# Fitting a minibinder to a BFD-like [2Fe-2S] binding domain

A protein surface that mixes greasy side chains with charged ones poses a double problem: a partner must shield the first kind from water without stranding the second. Here that surface belongs to a BFD-like [2Fe-2S] binding domain-containing protein from Gammaproteobacteria, and the partner is a 91-residue minibinder.

Target sequence: MKPDCHTAMIQLIQQARDAFPFGVPEAELCGGKCIGCPKKLLELVDTELCDWETRLEHGEVPKLGDISRLGKLCRNVHRGLKRNGVV

Starting binder: PTREELLAILNISKREVEEKDGPEEWIEILGKFMVRLEWLIMYSKDDNAERVADRITEAFEEKEDEIEGVEKKSEAISLLEEIVNRLIAVL

Co-folded model of the target and the binder:
């Protein structure tokens, strides 16, 4: 087993859950003027966060590449949400 | 992002490396450094944000083997400096 980015992945997941409006009801996200789909964007990132949480619980070792891909997803989703005025 | 913001992240990450005594901790600090860079870009209002984001991806892909093979504190510090310098170069 190689050293890994366990702490960095936990930090990324926590920062993402703090940064994205997962608790906001769908009606408030898409109040009739959405360009794109904020709900779909949130579902995409939530799916990945939950997947990594489960993988970490089962002892999977994240790598730097995993941090890069999840971070990039978070950045892209955040950009889409910003364009829709949700964040 | 600005040069000053990138240098601040560099300095924070270098302090963390100096406080730790093993490669496992240094590799984790490099991962956290990447998280800091990604978050800086995410909140950046500058036009250069996407160009810098692409360079972050390129730098980590090019340095992946060196990062995973870090065995010395000086190696970790040099990687942090080199990556930040690459990002500054495309500002």
């Amino acid at each position: 087993m190689k050293p890994d980015c366990h702490t960095a992945m936990i930090q990324l997941i926590q920062q993402a859950r703090d940064a994205f409006p997962f608790g906001v009801p769908e009606a408030e996200l898409c109040g009739g003027k959405c360009i794109g789909c904020p709900k779909k964007l949130l579902e995409l990132v939530d799916t990945e966060l939950c997947d990594w949480e489960t993988r970490l619980e089962h002892g999977e070792v994240p790598k730097l590449g995993d941090i890069s891909r999840l971070g990039k997803l978070c950045r892209n989703v955040h950009r889409g949400l910003k364009r829709n005025g949700v964040v | 992002p600005t040069r000053e913001e990138l240098l601040a992240i560099l300095n924070i990450s270098k302090r963390e490396v100096e406080e730790k005594d093993g490669p496992e901790e240094w590799i984790e600090i490099l991962g956290k450094f990447m998280v800091r860079l990604e978050w800086l870009i995410m909140y950046s209002k500058d036009d250069n944000a996407e160009r810098v984001a692409d360079r972050i991806t390129e730098a980590f892909e090019e340095k992946e083997d060196e990062i995973e093979g870090v065995e010395k504190k000086s190696e970790a510090i040099s990687l942090l400096e080199e990556i930040v310098n690459r990002l500054i170069a495309v500002l």

Every structure here is computed, and every verdict on binding is a prediction drawn from a modeled interface, not a measurement. Each candidate is made from the parent, the best design so far, and compared with it. Replacements are always in the binder.

## Lysine in place of Glu38

Glu38, on binder helix 2, rests on target Gly71 and forms a salt bridge with target Arg75. What does reversing its charge do?

Prediction: The candidate greatly underperforms in silico and finds no reliable pose. Lysine probably turns an attraction to the arginine into repulsion.

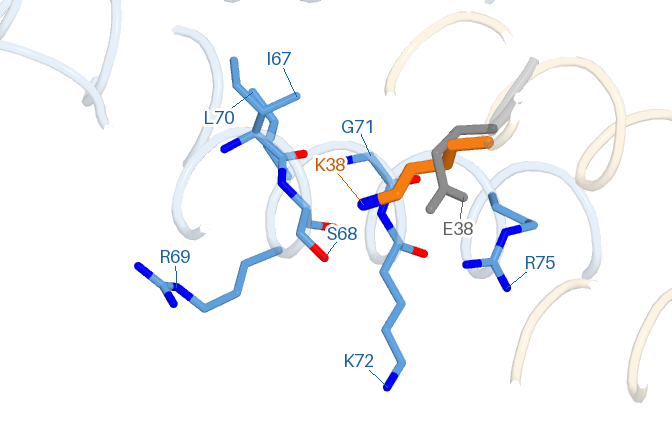
Lysine (orange) in place of Glu38 (gray), laid onto the parent's pose near target Gly71, Lys72 and Arg75 (blue). These views use one predicted model apiece and draw its polar contacts as dashes; only those that persist from model to model count as bonds in the text.

## Leucine in place of Met42

Met42 lies against target Arg75 and His78. Can leucine fill the same role?

Prediction: The replacement is predicted to be harmful, and the docking becomes uncertain. In this parent, a branched side chain may fit less readily than flexible methionine.

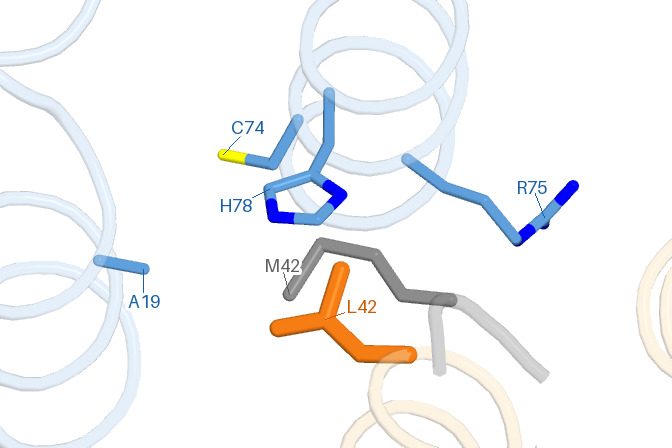
Leucine in place of Met42, with target Cys74, Arg75 and His78.

## Phenylalanine in place of Glu24

Glu24, early in helix 2, has no steady target contact. What does an aromatic ring change?

Prediction: It is expected to be harmless, with no advantage, so the parent stays. Phenylalanine reaches target Met1, Lys2 and Pro3, but this terminal loop may be too mobile to reward contact.

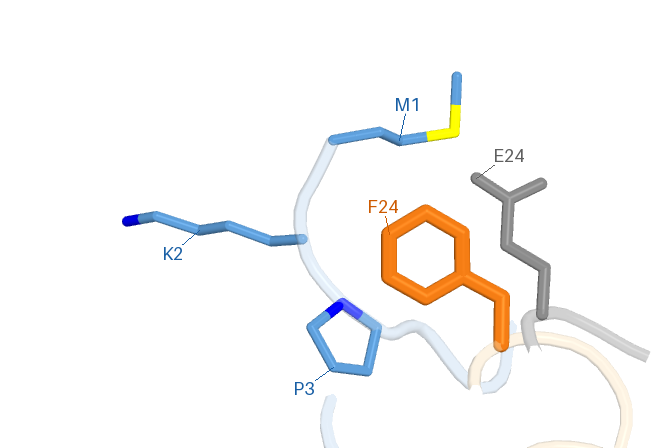
Phenylalanine in place of Glu24, with target Met1, Lys2 and Pro3.

## Arginine in place of Met42, isoleucine in place of Ala53

Met42 touches target Arg75 and His78, and Ala53 meets the same arginine from helix 3. How do these replacements fare together?

Prediction: They underperform badly in silico, with no dependable pose. Charge repulsion or crowding near target Arg75 could be responsible.

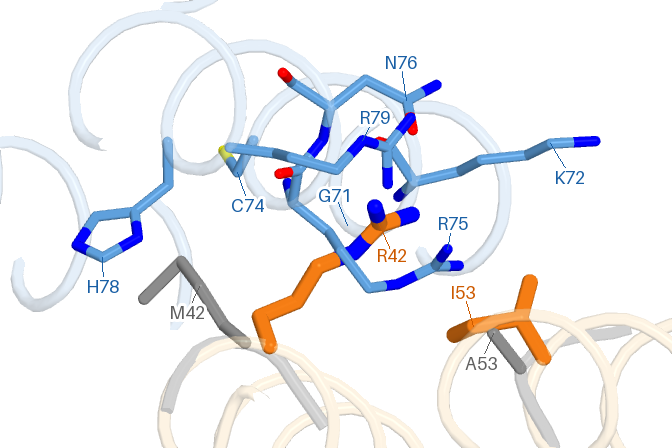
Arginine in place of Met42 and isoleucine in place of Ala53, laid onto the parent's pose near target Arg75, His78 and Arg79.

## Leucine in place of Gly31

Gly31, in helix 2, only grazes target Cys5, Ala8, Leu64 and Ile67. What happens when it gains a side chain?

Prediction: Leucine is predicted to be harmful. No convincing complex emerges, perhaps because the helix needs to approach closely here.

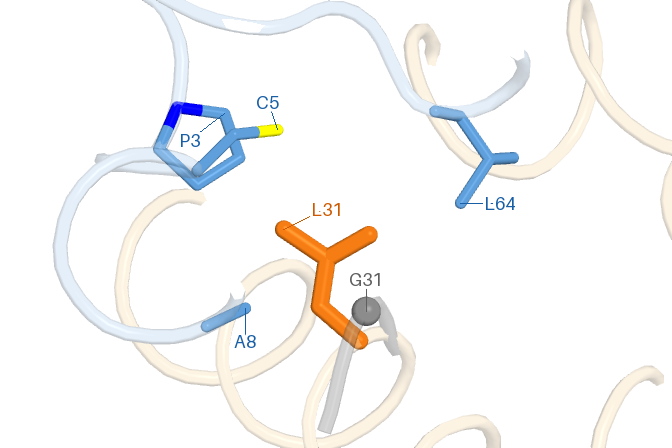
Leucine in place of Gly31, with target Cys5, Ala8 and Leu64.

## Alanine in place of Met34

Met34, on helix 2, covers target Ile67 and Ser68. How does alanine compare?

Prediction: It underperforms in silico, leaving the binder's placement unclear. Trimming to a methyl group probably removes useful nonpolar packing.

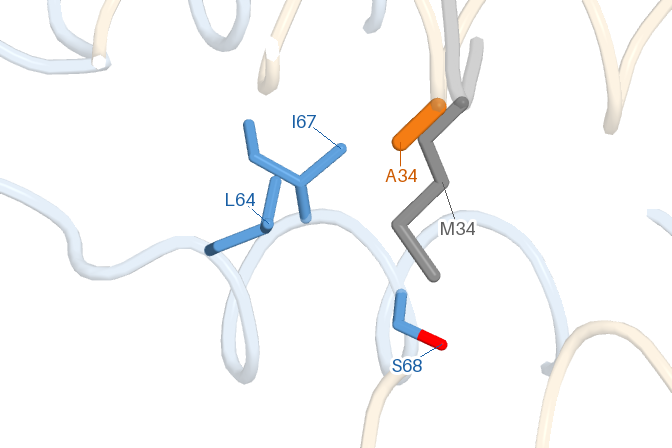
Alanine in place of Met34, with target Ile67 and Ser68.

## Aspartate in place of Glu38

Glu38 still touches target Gly71 and pairs with target Arg75. What if the acid is one carbon shorter?

Prediction: The candidate outperforms in silico and becomes the parent. Aspartate keeps both contacts and also packs against the arginine, suggesting a snugger fit. Nearby, binder Val35 gains target Ala8 and Gln11, while binder Trp39 loses target Leu12 and Ala16.

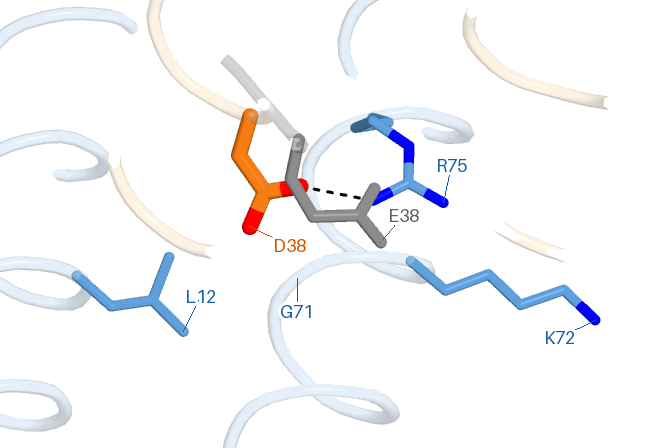
Aspartate in place of Glu38, with target Gly71 and Arg75.

## Threonine in place of Met42

Met42 now meets target His78 through packing and a backbone hydrogen bond. Does threonine suit this spot?

Prediction: The change is predicted to be very harmful, and no pose is trustworthy. Short, polar threonine may cover too little surface, and it also favors helices less.

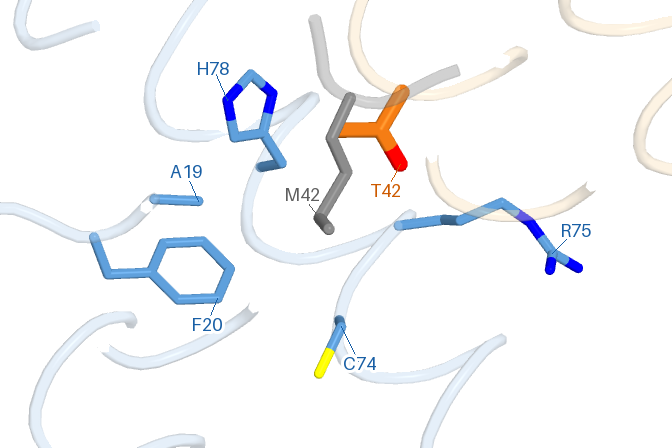
Threonine in place of Met42, with target Cys74, Arg75 and His78.

## Asparagine in place of Val35, tryptophan in place of Ile41

Val35 nestles among target Ala8, Gln11 and Leu12, with a backbone hydrogen bond to target Gln15. Ile41 leans on target Arg75. What follows from adding polarity at one and bulk at the other?

Prediction: The candidate underperforms by a wide margin in silico, without a settled pose. A buried amide or an oversized ring could each explain it.

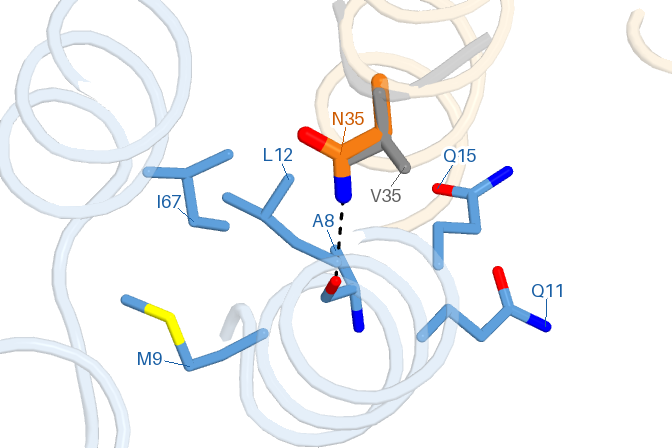
Asparagine in place of Val35, with target Ala8, Gln11 and Leu12.

## Alanine in place of Val35, tyrosine in place of Asp38

Val35 occupies the patch around target Leu12, and Asp38 pairs with target Arg75. Can alanine and tyrosine take over?

Prediction: Together they are predicted to be very harmful, and the docking is unresolved. Lost packing and the missing negative charge are both plausible causes.

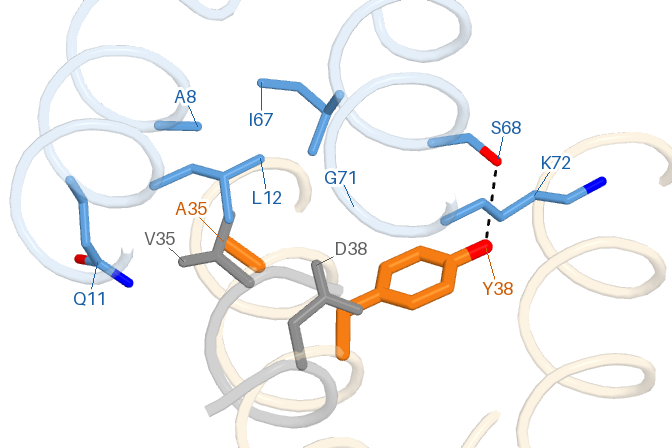
Alanine in place of Val35 and tyrosine in place of Asp38, with target Leu12, Gly71 and Lys72.

## Phenylalanine in place of Gly31, asparagine in place of Ser44

Gly31 skims target Ala8, Leu64 and Ile67, while Ser44, in a loop, has a backbone hydrogen bond with target Lys82. What does enlarging both do?

Prediction: In silico, the pair underperforms severely and yields no clear pose. Crowding at position 31 would fit the leucine result, though asparagine may contribute.

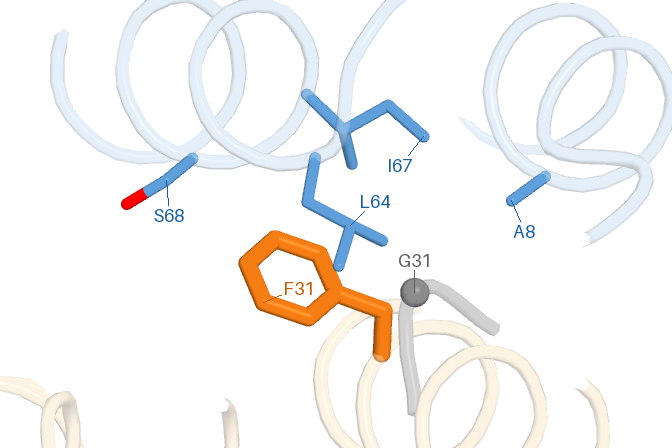
Phenylalanine in place of Gly31, with target Ala8, Leu64 and Ile67.

## Glutamine in place of Glu68

Glu68, on helix 3, rests against target Leu64. Does a neutral amide serve equally well?

Prediction: Glutamine underperforms in silico. It only brushes the leucine, and binder Val35 loses its hydrogen bond to target Gln15, while binder Glu28 gains one to target Ala8. These shifts offer no clear explanation.

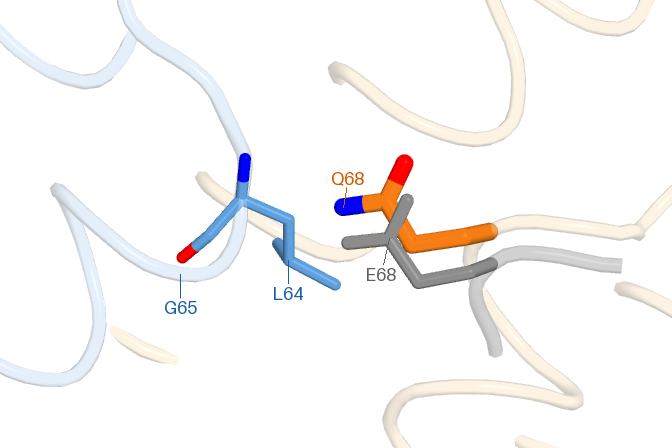
Glutamine in place of Glu68, with target Leu64 and Gly65.

## Phenylalanine in place of Trp39

In this parent, Trp39 on helix 2 packs only against target Gln15. How does a smaller ring fare?

Prediction: It strongly outperforms in silico and is carried forward. Phenylalanine contacts target Leu12, Gln15 and Ala16, probably seating better against that helix. Other contacts rearrange, with binder Met42 reaching target Phe20 and binder Val35 leaving target Ala8.

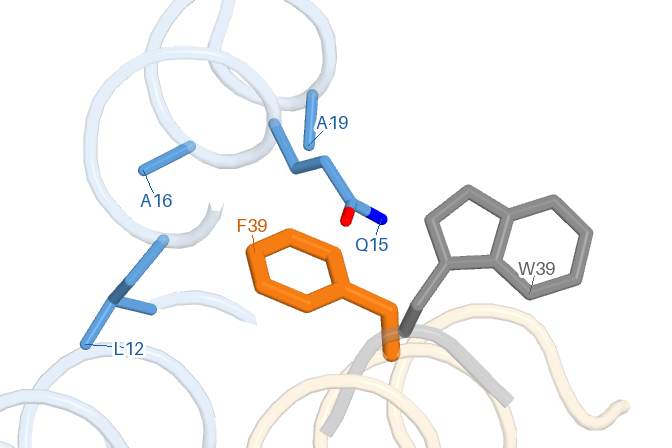
Phenylalanine in place of Trp39, with target Leu12, Gln15 and Ala16.

## Valine in place of Thr57, glutamine in place of Glu64

On helix 3, Thr57 touches target Lys72 and hydrogen-bonds to target Arg75. Glu64 hydrogen-bonds to the backbone of target Gly65. Can similarly shaped residues stand in?

Prediction: The pair is predicted to be harmful. Valine scarcely reaches the arginine and glutamine holds no steady contact, so either lost hydrogen bond may matter.

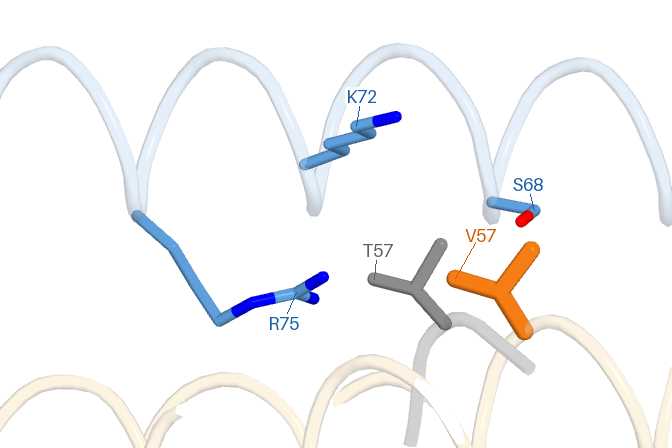
Valine in place of Thr57, with target Lys72 and Arg75.

## Arginine in place of Glu50

Glu50, on helix 3, forms a salt bridge with target Arg79. What does charge reversal do here?

Prediction: The candidate roughly matches the parent in silico and is not kept. The two arginines pack together despite their like charges, perhaps because water screens the repulsion.

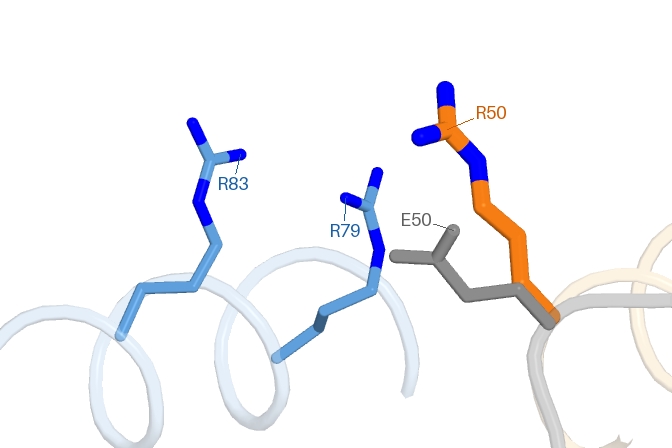
Arginine in place of Glu50, with target Arg79 and Arg83.

## Tyrosine in place of Gly31

Gly31 remains in faint contact with target Ala8, Leu64 and Ile67. How does tyrosine fare in this parent?

Prediction: It is expected to be very harmful. The ring reaches target Pro3, Cys5 and Leu64, but binder Asp38 loses its packing against target Gly71 and Arg75. The bulk seems to lever helix 2 out of position.

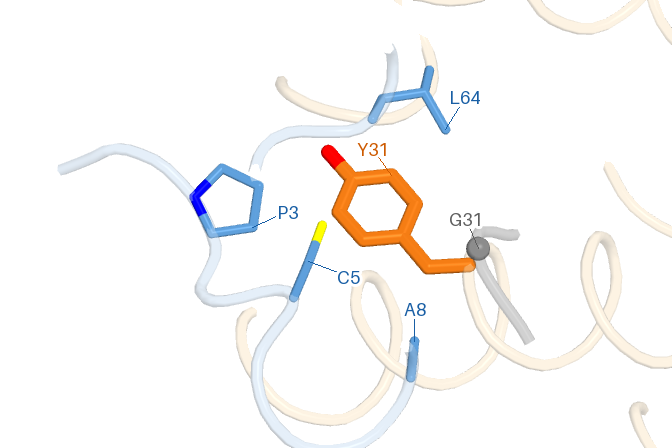
Tyrosine in place of Gly31, with target Pro3, Cys5 and Leu64.

## Isoleucine in place of Leu30, aspartate in place of Thr57

Leu30, on helix 2, lacks a steady target contact, while Thr57 meets target Lys72 and Arg75. What do an isomer and an acid bring?

Prediction: The pair is predicted to be helpful, and both are kept. Aspartate forms salt bridges with both basic residues, while isoleucine just grazes target Leu64. Charge pairing is the likelier cause, though neither replacement is tested alone.

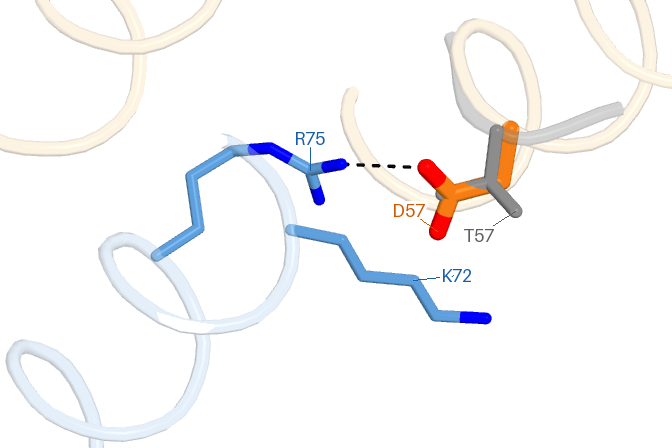
Aspartate in place of Thr57, with target Lys72 and Arg75.

## Leucine in place of Met42, phenylalanine in place of Ile56

Met42 now touches target Phe20, Cys74, Arg75 and His78, with backbone hydrogen bonds to target His78 and Lys82. Ile56, on helix 3, has no lasting target contact. How does this combination fare?

Prediction: It outperforms in silico and becomes the parent. Leucine keeps all those contacts except Phe20, and the new ring lightly brushes target Arg75. Binder Glu28 gains hydrogen bonds to the backbone of target Cys5 and His6, while binder Asp57 loses its salt bridge to target Lys72. Leucine alone underperforms in the starting binder, so the difference may lie in Phe56 or the intervening replacements.

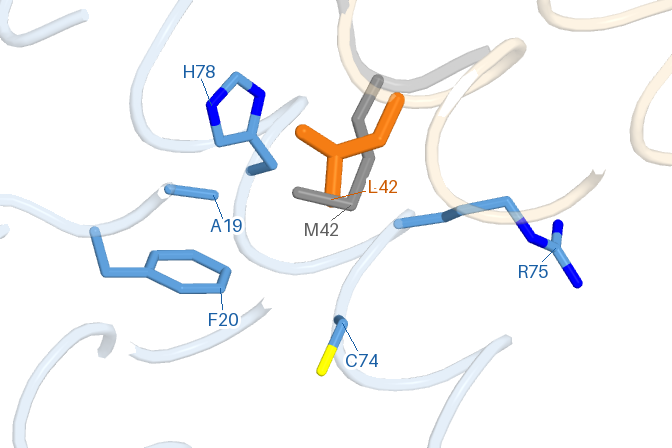
Leucine in place of Met42, with target Phe20, Cys74, Arg75 and His78.

## The resulting design

This last candidate is the best overall and far outperforms the starting binder in silico. It carries Ile30, Asp38, Phe39, Leu42, Phe56 and Asp57.

Final binder: PTREELLAILNISKREVEEKDGPEEWIEIIGKFMVRLDFLILYSKDDNAERVADRFDEAFEEKEDEIEGVEKKSEAISLLEEIVNRLIAVL

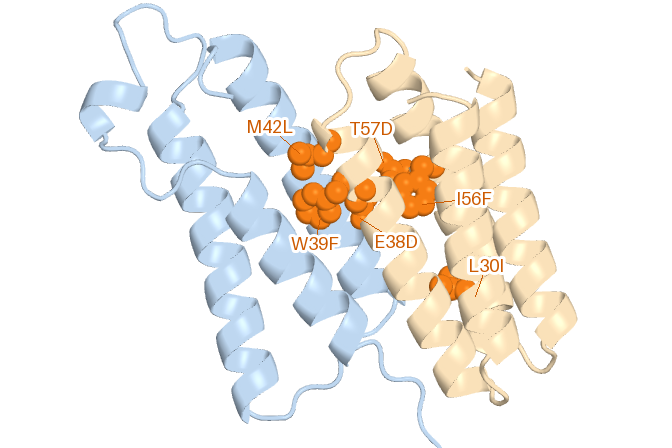
The final complex, with the target pale blue, the binder pale orange and side chains that differ from the start as orange spheres.

## What this target wants from a binder

The predictions favor a largely nonpolar face on binder helix 2: methionine over alanine at 34, phenylalanine over tryptophan at 39, and methionine or leucine at 42, depending on context. Binder Val35 and Ile41 extend this face, though neither is tested alone. Binder Glu28, never varied, hydrogen-bonds to the target's backbone from Cys5 to Ala8.

They also favor short acids facing target Arg75, with aspartate at binder position 38 and probably at 57. On helix 3, glutamate is preferred to glutamine at 68, whereas the charge at 50 appears to matter little.

The models argue against bulk in place of binder Gly31, lysine at 38, and threonine or possibly arginine at 42. Added contacts with the target's terminal loop are not enough by themselves to improve predicted binding.